# Side-chain replacements in a minibinder against a uracil-DNA glycosylase-like protein

The target was a uracil-DNA glycosylase-like domain-containing protein from Spirochaetales.

Target sequence: MNNSQWNIFLQFRDEFKNLCNQWSQFSNELYPLQKESAKDTPDYNLETSIVYNKAYDEVQKTDKISFIVIGDNPGKEEQLSSNQKYLVGQSGRIAEGFFRRNPELSTDFRKNVLILNKTPVHTAKTVQLKYILKNGSKEIVELVNESQKKMAQLAFELHNGLYSNAEDGFPELWLVGYSELKKNGIFNGYRNELKKQYEGYSSWNKVFVYQHFSMNRFIVDLNEFRKNNNLPLKKCLEEIGGIHKNEIFSS

Starting minibinder sequence: PPGLNPDDYDDSELDYIRRFLSAAYEQYPMAKLRAMTTAQLLRVAYDAFDSDPDYAEFIKEAQAQRGK

Predicted starting complex, target first:
Amino acid sequence: MNNSQWNIFLQFRDEFKNLCNQWSQFSNELYPLQKESAKDTPDYNLETSIVYNKAYDEVQKTDKISFIVIGDNPGKEEQLSSNQKYLVGQSGRIAEGFFRRNPELSTDFRKNVLILNKTPVHTAKTVQLKYILKNGSKEIVELVNESQKKMAQLAFELHNGLYSNAEDGFPELWLVGYSELKKNGIFNGYRNELKKQYEGYSSWNKVFVYQHFSMNRFIVDLNEFRKNNNLPLKKCLEEIGGIHKNEIFSS
Amino acid sequence: PPGLNPDDYDDSELDYIRRFLSAAYEQYPMAKLRAMTTAQLLRVAYDAFDSDPDYAEFIKEAQAQRGK
């Protein structure tokens, strides 16, 4: 990253770290809700209610950032005190494998990608956020909704800032998993705030939407598109990512 | 959630589910998946999705394999 990009990243990291510290003050109230939301799931060590991504503390100024990947929220592996990093579970292994098998993207998933979520609020499955929104106090419901709004603002500021200070059209922003971005989805508030932030900015042209990595849904969707499209991988990604973007954000 | 009733599936539909789980996850080789009851298999598949709409779409794909 150049000096301007590095300062934008540092501002993002400091602001997000501060927000996670503020939201973590509600951990004693969140923990019972998160545990109950997972009652039909095998027991796991619930250690962290609000997950900051410690991978941001390992980012170096010399790193090129080619992609910003937006997942849903931190799962079982991400919230472990031994990890506290985003996309380190099964979905993260699938994503890492995709970039490794496609060297034409010139991207190390752990070094050249900044990984965000739509909220740092942990649940074992994203759908369990519905339990928290239904059964949480007014303050907890406000926290979950406000965290989505803040994450959308931070994602825009980071992406637009890095993109506007680059000459090569990078980074791209990838929204991975879009079923809950639809009307009445859990992340409806995130979608609306994100669209609002990008109004009037050319960085919007580098926002793409993809299927989730879990169960190879991203890979299968891409490969089905490629069956009928003899294009370079990068062009296939732009086309399918643009199709899903229009499905989510066209009014 | 819809799609968790073991009685709603034939072998072709269950094999579709097994193939996707084994392709996606190293801890689920086909031998392990075939040793599961149908109820266990459907729970594993459901838990692999973060959202109910994504699971429902996948189950529709699996059910399209019926009788194959």
């Amino acid at each position: 990253m150049n000096n301007s990009q590095w300062n934008i990243f540092l501002q993002f990291r400091d602001e997000f770290k501060n927000l996670c510290n503020q939201w973590s003050q509600f951990s004693n109230e969140l923990y019972p809700l998160q545990k109950e939301s997972a009652k039909d799931t095998p027991d796991y060590n619930l250690e962290t209610s609000i997950v900051y991504n410690k991978a941001y503390d390992e980012v170096q100024k010399t790193d090129k950032i080619s992609f910003i990947v937006i997942g849903d929220n931190p799962g079982k592996e991400e919230q472990l005190s031994s990890n506290q990093k985003y996309l380190v579970g099964q979905s993260g292994r699938i994503a890492e494998g995709f970039f490794r098998r496609n060297p034409e993207l010139s991207t190390d998933f752990r070094k050249n990608v900044l990984i965000l979520n739509k909220t740092p609020v942990h649940t074992a499955k994203t759908v369990q956020l519905k339990y928290i929104l239904k059964n949480g106090s007014k303050e907890i419901v406000e926290l979950v909704n406000e965290s989505q709004k803040k994450m959308a603002q931070l994602a825009f500021e980071l992406h637009n800032g890095l993109y506007s200070n680059a000459e090569d059209g990078f980074p791209e922003l990838w929204l991975v998993g879009y079923s809950e971005l639809k009307k009445n989805g859990i992340f409806n508030g995130y979608r609306n705030e994100l669209k609002k932030q990008y109004e009037g900015y050319s960085s919007w042209n580098k926002v793409f939407v993809y299927q989730h990595f879990s169960m190879n849904r991203f890979i299968v969707d891409l490969n089905e598109f490629r069956k009928n499209n003899n294009l370079p991988l990068k062009k296939c990604l732009e086309e399918i990512g643009g199709i899903h973007k229009n499905e989510i954000f066209s009014s | 959630p819809p799609g968790l009733n073991p009685d709603d599936y034939d072998d072709s539909e269950l094999d579709y589910i097994r193939r996707f789980l084994s392709a996606a996850y190293e801890q689920y080789p086909m031998a392990k998946l075939r040793a599961m009851t149908t109820a266990q298999l459907l729970r594993v598949a459901y838990d692999a999705f973060d959202s109910d709409p994504d699971y429902a779409e996948f189950i529709k794909e699996a059910q399209a394999q019926r009788g194959k």

All structures and outcomes described here were predicted by a model, and none was measured in an experiment.

## D50E

The D50E mutant scored above the starting design. In a binder loop, D50 had hydrogen-bonded to target H212 but lay close to the like charge of target D72. Glutamate kept the backbone hydrogen bonds with target T126 and V127, added hydrogen bonds to T126, and rested against H212. Its extra methylene probably let the carboxylate escape D72 and reach better partners. This mutant became the reference, the design on which further replacements were made and judged.

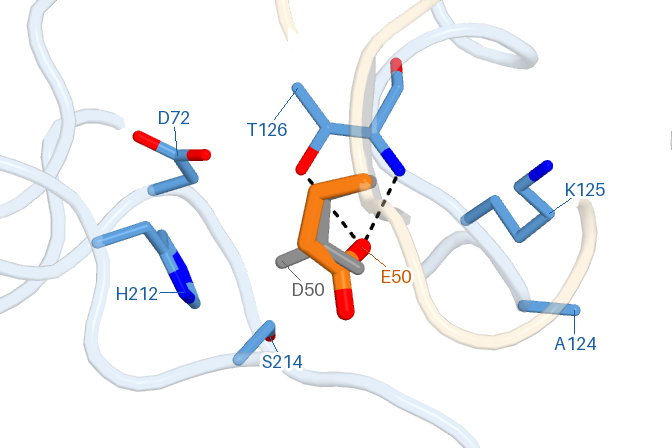
D50E among target D72, K125, T126 and H212, with the old side chain in gray, the new one in orange and target residues in blue. Each close-up shows one of several predicted models, with close polar atoms joined by dashes; the text goes by what most predictions agree on, which may be fewer bonds.

## A48S

With A48S in helix 3, the binder was less likely to bind, by the model. Serine touched target M215 as alanine had, while binder Y46 and D52 gained contact with target K125 and V127, respectively. These contacts did not explain the decline, and alanine was retained.

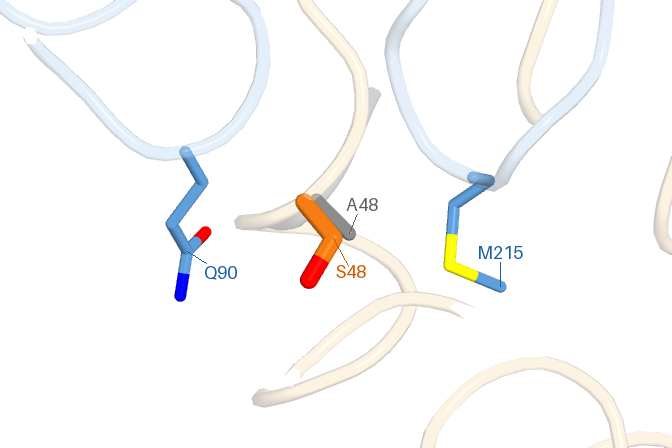
A48S beside target Q90 and M215.

## F20E

F20E, in helix 1, lifted the design above the reference. The phenylalanine had only grazed target M215, R217 and V220, whereas glutamate formed a salt bridge with R217. Nearby, the backbone of binder A23 gained a hydrogen bond to target N216, and binder A24 settled against the same residue. A charge complementary to the arginine apparently served better than a loosely seated aromatic ring. The reference now carried D50E/F20E.

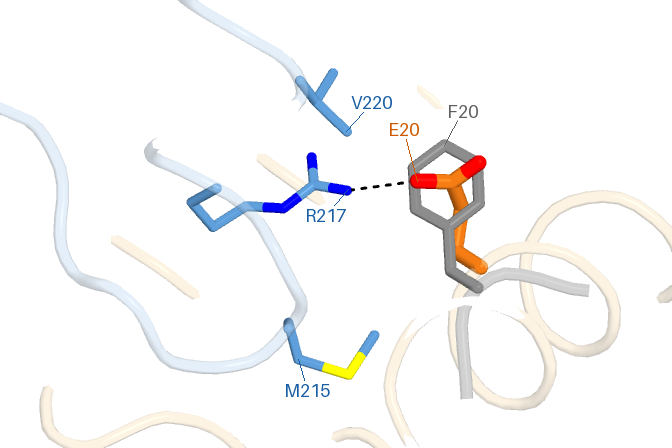
F20E with target M215, R217 and V220.

## F49I

The loop replacement F49I scored far below the reference and was discarded. F49 had lain against target M215 and R217 while its backbone hydrogen-bonded to target K125. The model could not place the mutant reliably, so its contacts were unknown. A shorter, β-branched side chain may have been unable to replace the flat ring or preserve the shape of the loop.

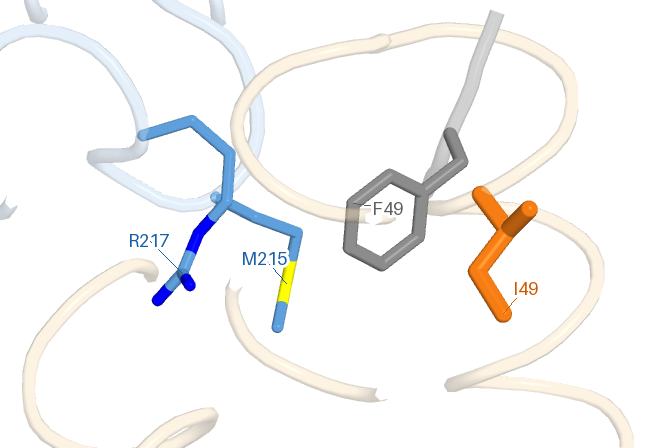
F49I laid onto the earlier design's pose, beside target M215 and R217.

## Y25S

The model judged Y25S less likely to bind than the reference. From the loop after helix 1, tyrosine had contacted target Q90, I94 and M215 and hydrogen-bonded to the M215 backbone. Serine scarcely reached Q90, and binder A24 lost its contact with target N216. Although serine also bears a hydroxyl, it was presumably too short to do the same work. Tyrosine stayed.

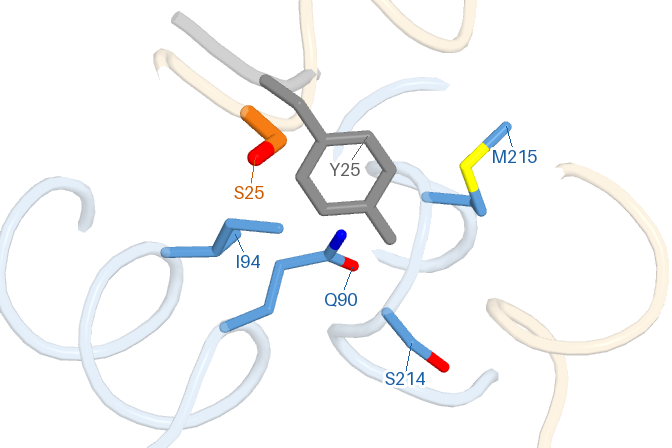
Y25S with target Q90, I94, S214 and M215.

## P53L

Introducing P53L into helix 4 made binding more likely, by the model. Leucine sat against target S179, as proline had, but its neighbours rearranged. Binder S51 switched its hydrogen bond from S179 to target E180, binder D52 gained contact with target V127, and binder E50 lost contact with target H212. Removing the proline's backbone constraint may have let this segment settle more favorably. The reference became D50E/F20E/P53L.

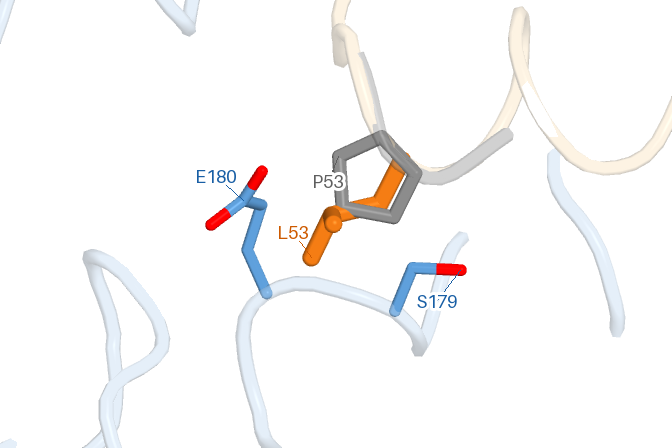
P53L next to target S179 and E180.

## E57K

E57K scored about level with the reference and was not adopted. The helix 4 glutamate had no lasting target contact, and lysine reached a hydrogen bond with target Y178. Binder E50, however, lost its hydrogen bond to the target T126 backbone and its backbone pairing with target V127. The gain and the losses may have offset each other.

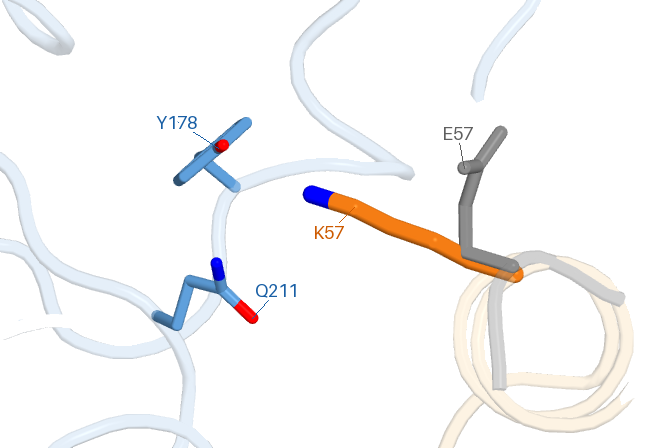
E57K near target Y178 and Q211.

## D15E

The predicted likelihood of binding hardly moved with D15E. Neither acid made steady contact with the target from this helix 1 position, so the longer side chain seemingly had nothing to gain. The reference kept D15.

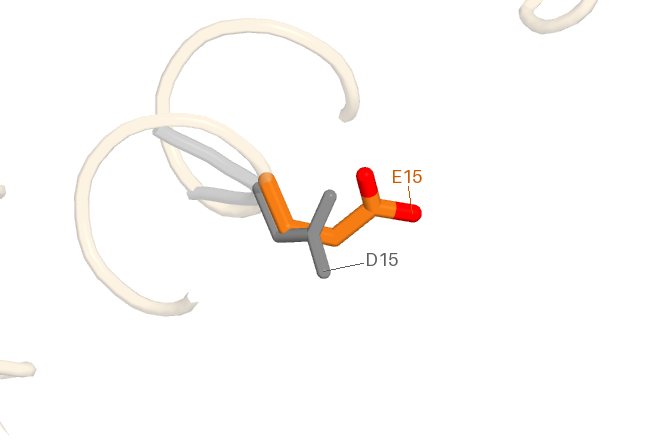
D15E, with no target residue close enough to be drawn.

## A48S

Made on the current reference, A48S scored about the same as its parent and was not kept. Alanine now only brushed target S214 and M215, and serine made closer contact with M215. The same replacement had been unfavorable earlier, which suggested that its effect depended on the surrounding sequence.

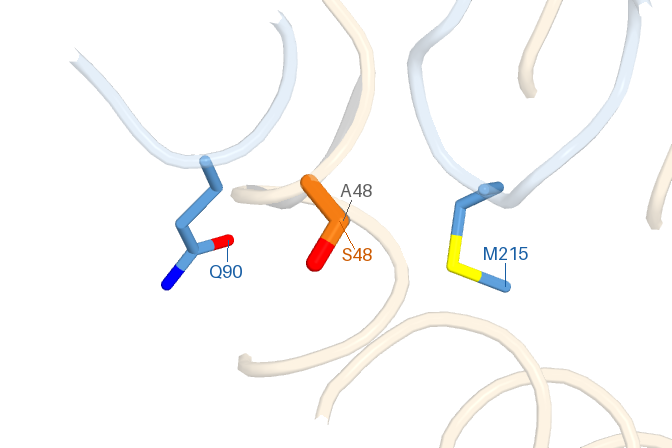
A48S with target Q90 and M215.

## Y25W

By the model, Y25W was far less likely to bind, and it was rejected. Tryptophan still met target Q90 but gave up the contacts with target I94 and M215, including the hydrogen bond to the M215 backbone. Binder A24 parted from target N216, and binder E50 lost a hydrogen bond to the target T126 backbone. The bulkier indole probably could not occupy the tyrosine's place.

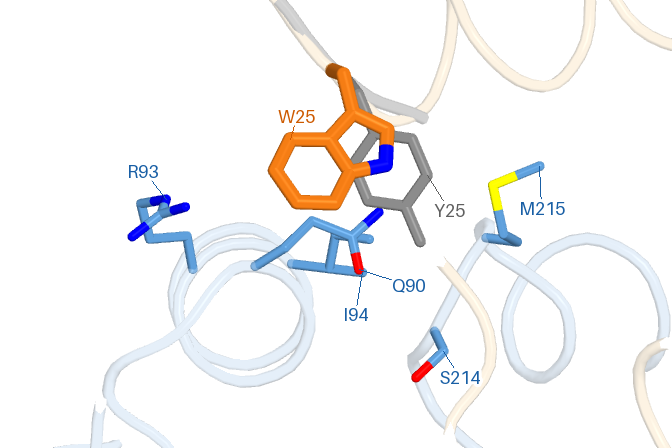
Y25W among target Q90, R93, I94 and M215.

## D54T

D54T, in helix 4, fell far below the reference and was dropped. Threonine preserved the hydrogen bond to target S179. Binder E50 lost a hydrogen bond to the target T126 backbone while gaining contact with target H212 and a hydrogen bond to target S214, and binder E57 formed a salt bridge with target K182. These exchanges did not readily explain so large a fall, though the missing carboxylate may have mattered.

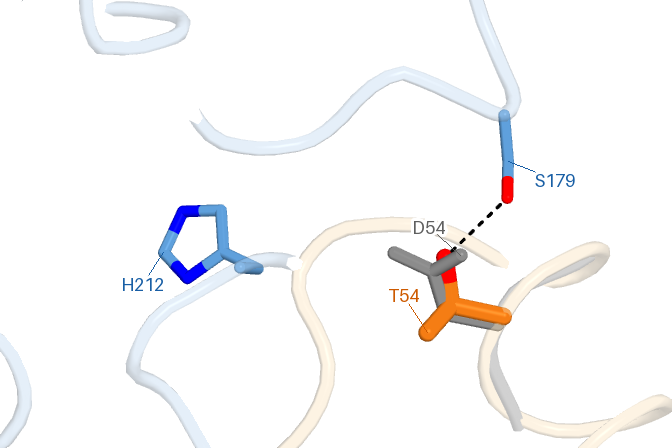
D54T beside target S179 and H212.

## Y25F

The Y25F mutant scored far below the reference, which therefore kept its tyrosine. Phenylalanine remained against target Q90 and M215 but lost target I94 and the hydrogen bond to the M215 backbone. Binder A24 and E50 suffered the same losses as with tryptophan. Because only the hydroxyl was removed, and every replacement of Y25 lost its hydrogen bond, that bond probably helped to position this part of the binder. Why serine cost less than either aromatic residue was unclear.

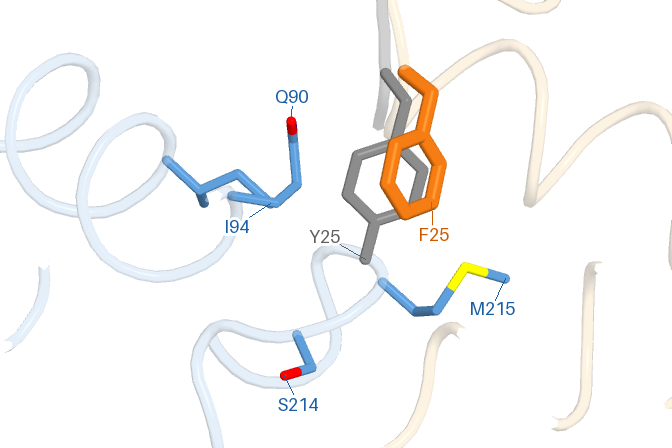
Y25F with target Q90, I94, S214 and M215.

## A48V

A48V left the design about as likely to bind as before, by the model. Valine pressed against target M215, which alanine had only skimmed, and its backbone hydrogen-bonded to target S214. Binder Q27 also gained a hydrogen bond to target Q90. The added contacts brought no evident benefit, and the replacement was not carried forward.

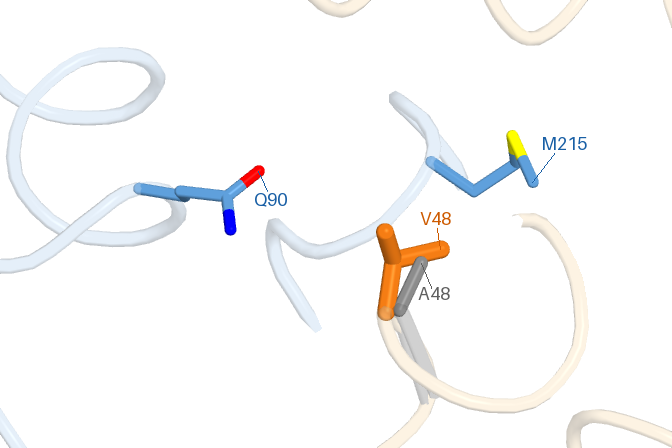
A48V next to target Q90 and M215.

## L21W

With L21W in helix 1, the design scored far below the reference. Both leucine and tryptophan lay against target M215, so the contacts offered no explanation. The larger ring may have crowded the other binder side chains gathered around that methionine. Leucine was retained.

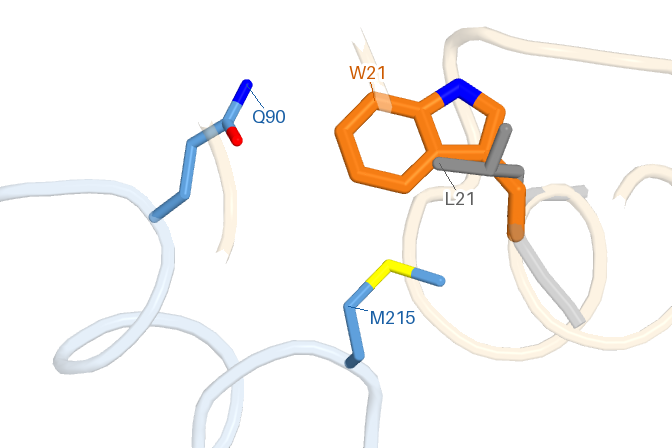
L21W near target Q90 and M215.

## D54L

The model rated D54L far less likely to bind, and it was set aside. Leucine exchanged the hydrogen bond to target S179 for contact with target H212. Binder E50 also touched H212, and binder E57 again paired with target K182. Since threonine had kept the S179 bond and also fared badly, the likelier common cause was loss of the aspartate's charge or shape.

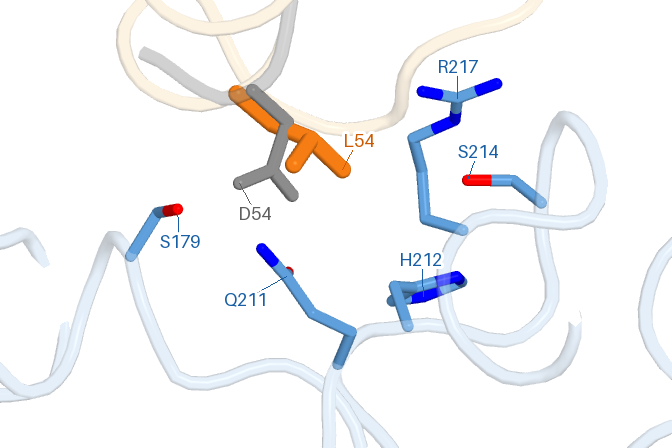
D54L among target S179, H212, S214 and R217.

## L53K

L53K scored on a par with the reference. Lysine maintained the contact with target S179 and lay along target E180, forming a salt bridge with it. Binder E50 regained target H212 and binder S51 its hydrogen bond to S179, while binder D52 lost target V127. That such different side chains performed alike supported the idea that the earlier gain came from removing proline. Leucine remained in place.

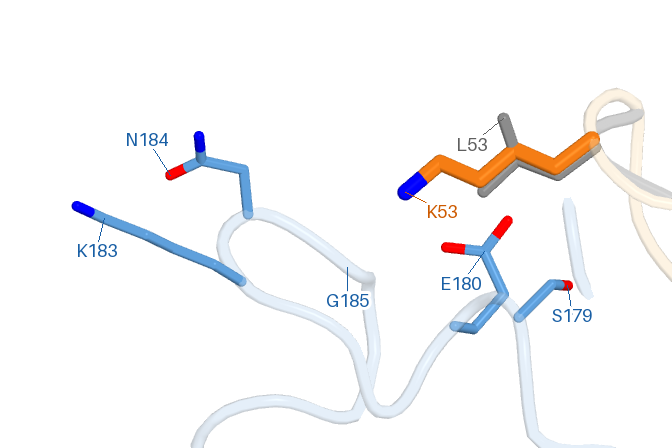
L53K with target S179, E180 and K183.

## D52Y

The helix 4 replacement D52Y made predicted binding far less likely and was not kept. Tyrosine touched target V127 just as aspartate had, leaving the loss unexplained by contacts. Aspartate may have stabilized the start of the helix, or its charge may have suited the nearby target K125 and K130.

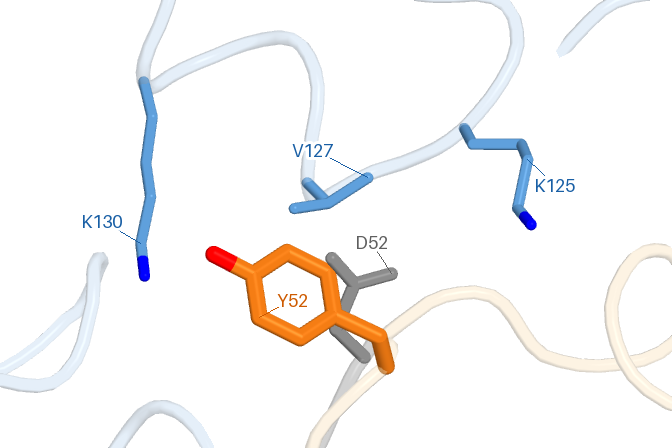
D52Y beside target K125, V127 and K130.

## R43Q

R43Q scored much the same as the reference. In helix 3, arginine had made only marginal contact with target D40, and glutamine had no persistent partner, although binder Q27 gained a hydrogen bond to target Q90. The position appeared to contribute little, and arginine stayed.

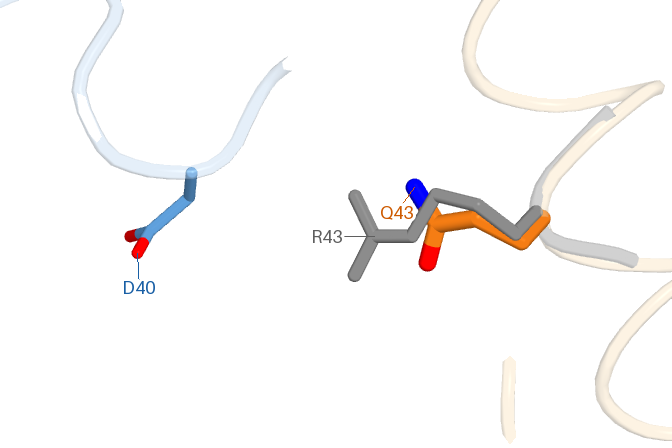
R43Q near target D40.

## The final design and the target's preferences

The best design carried D50E/F20E/P53L. It scored far above the starting design, and its interface was predicted with confidence.

Final sequence: PPGLNPDDYDDSELDYIRRELSAAYEQYPMAKLRAMTTAQLLRVAYDAFESDLDYAEFIKEAQAQRGK

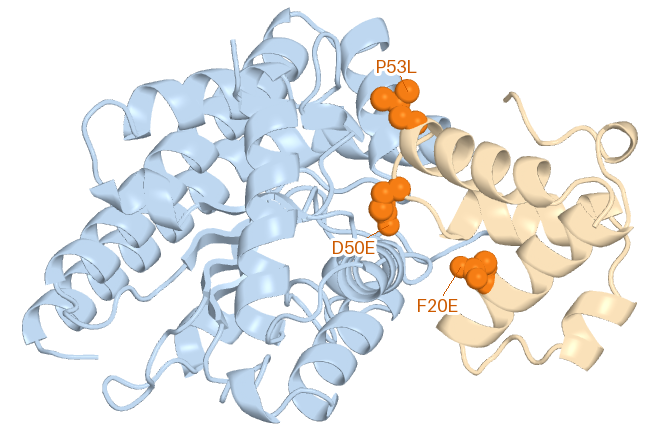
The whole final complex, with the target in pale blue, the binder in pale orange and the side chains changed by D50E/F20E/P53L as orange spheres.

The predictions favored a closely fitted hydrophobic cluster around target M215, built from binder L21, A24, Y25, F49 and F58. Position 25 called for tyrosine, whose ring and hydroxyl together were not matched by serine, phenylalanine or tryptophan. Tryptophan at 21 and isoleucine at 49 were strongly disfavored, so hydrophobicity alone did not suffice.

Around this cluster, the model preferred well-placed acids on the binder. Glutamate at 20 joined E61 in pairing with target R217, and glutamate at 50 engaged target T126 while avoiding target D72. The backbones of binder Y46, F49 and E50 held the target stretch from K125 to V127. Aspartate was best kept at binder positions 52 and 54, facing target V127 and S179, where every uncharged replacement tried was costly.

At binder position 53, the predictions favored leucine or lysine over proline. Positions 15, 43 and 57 tolerated the replacements tried, and position 48 accepted alanine or valine, with serine less dependable.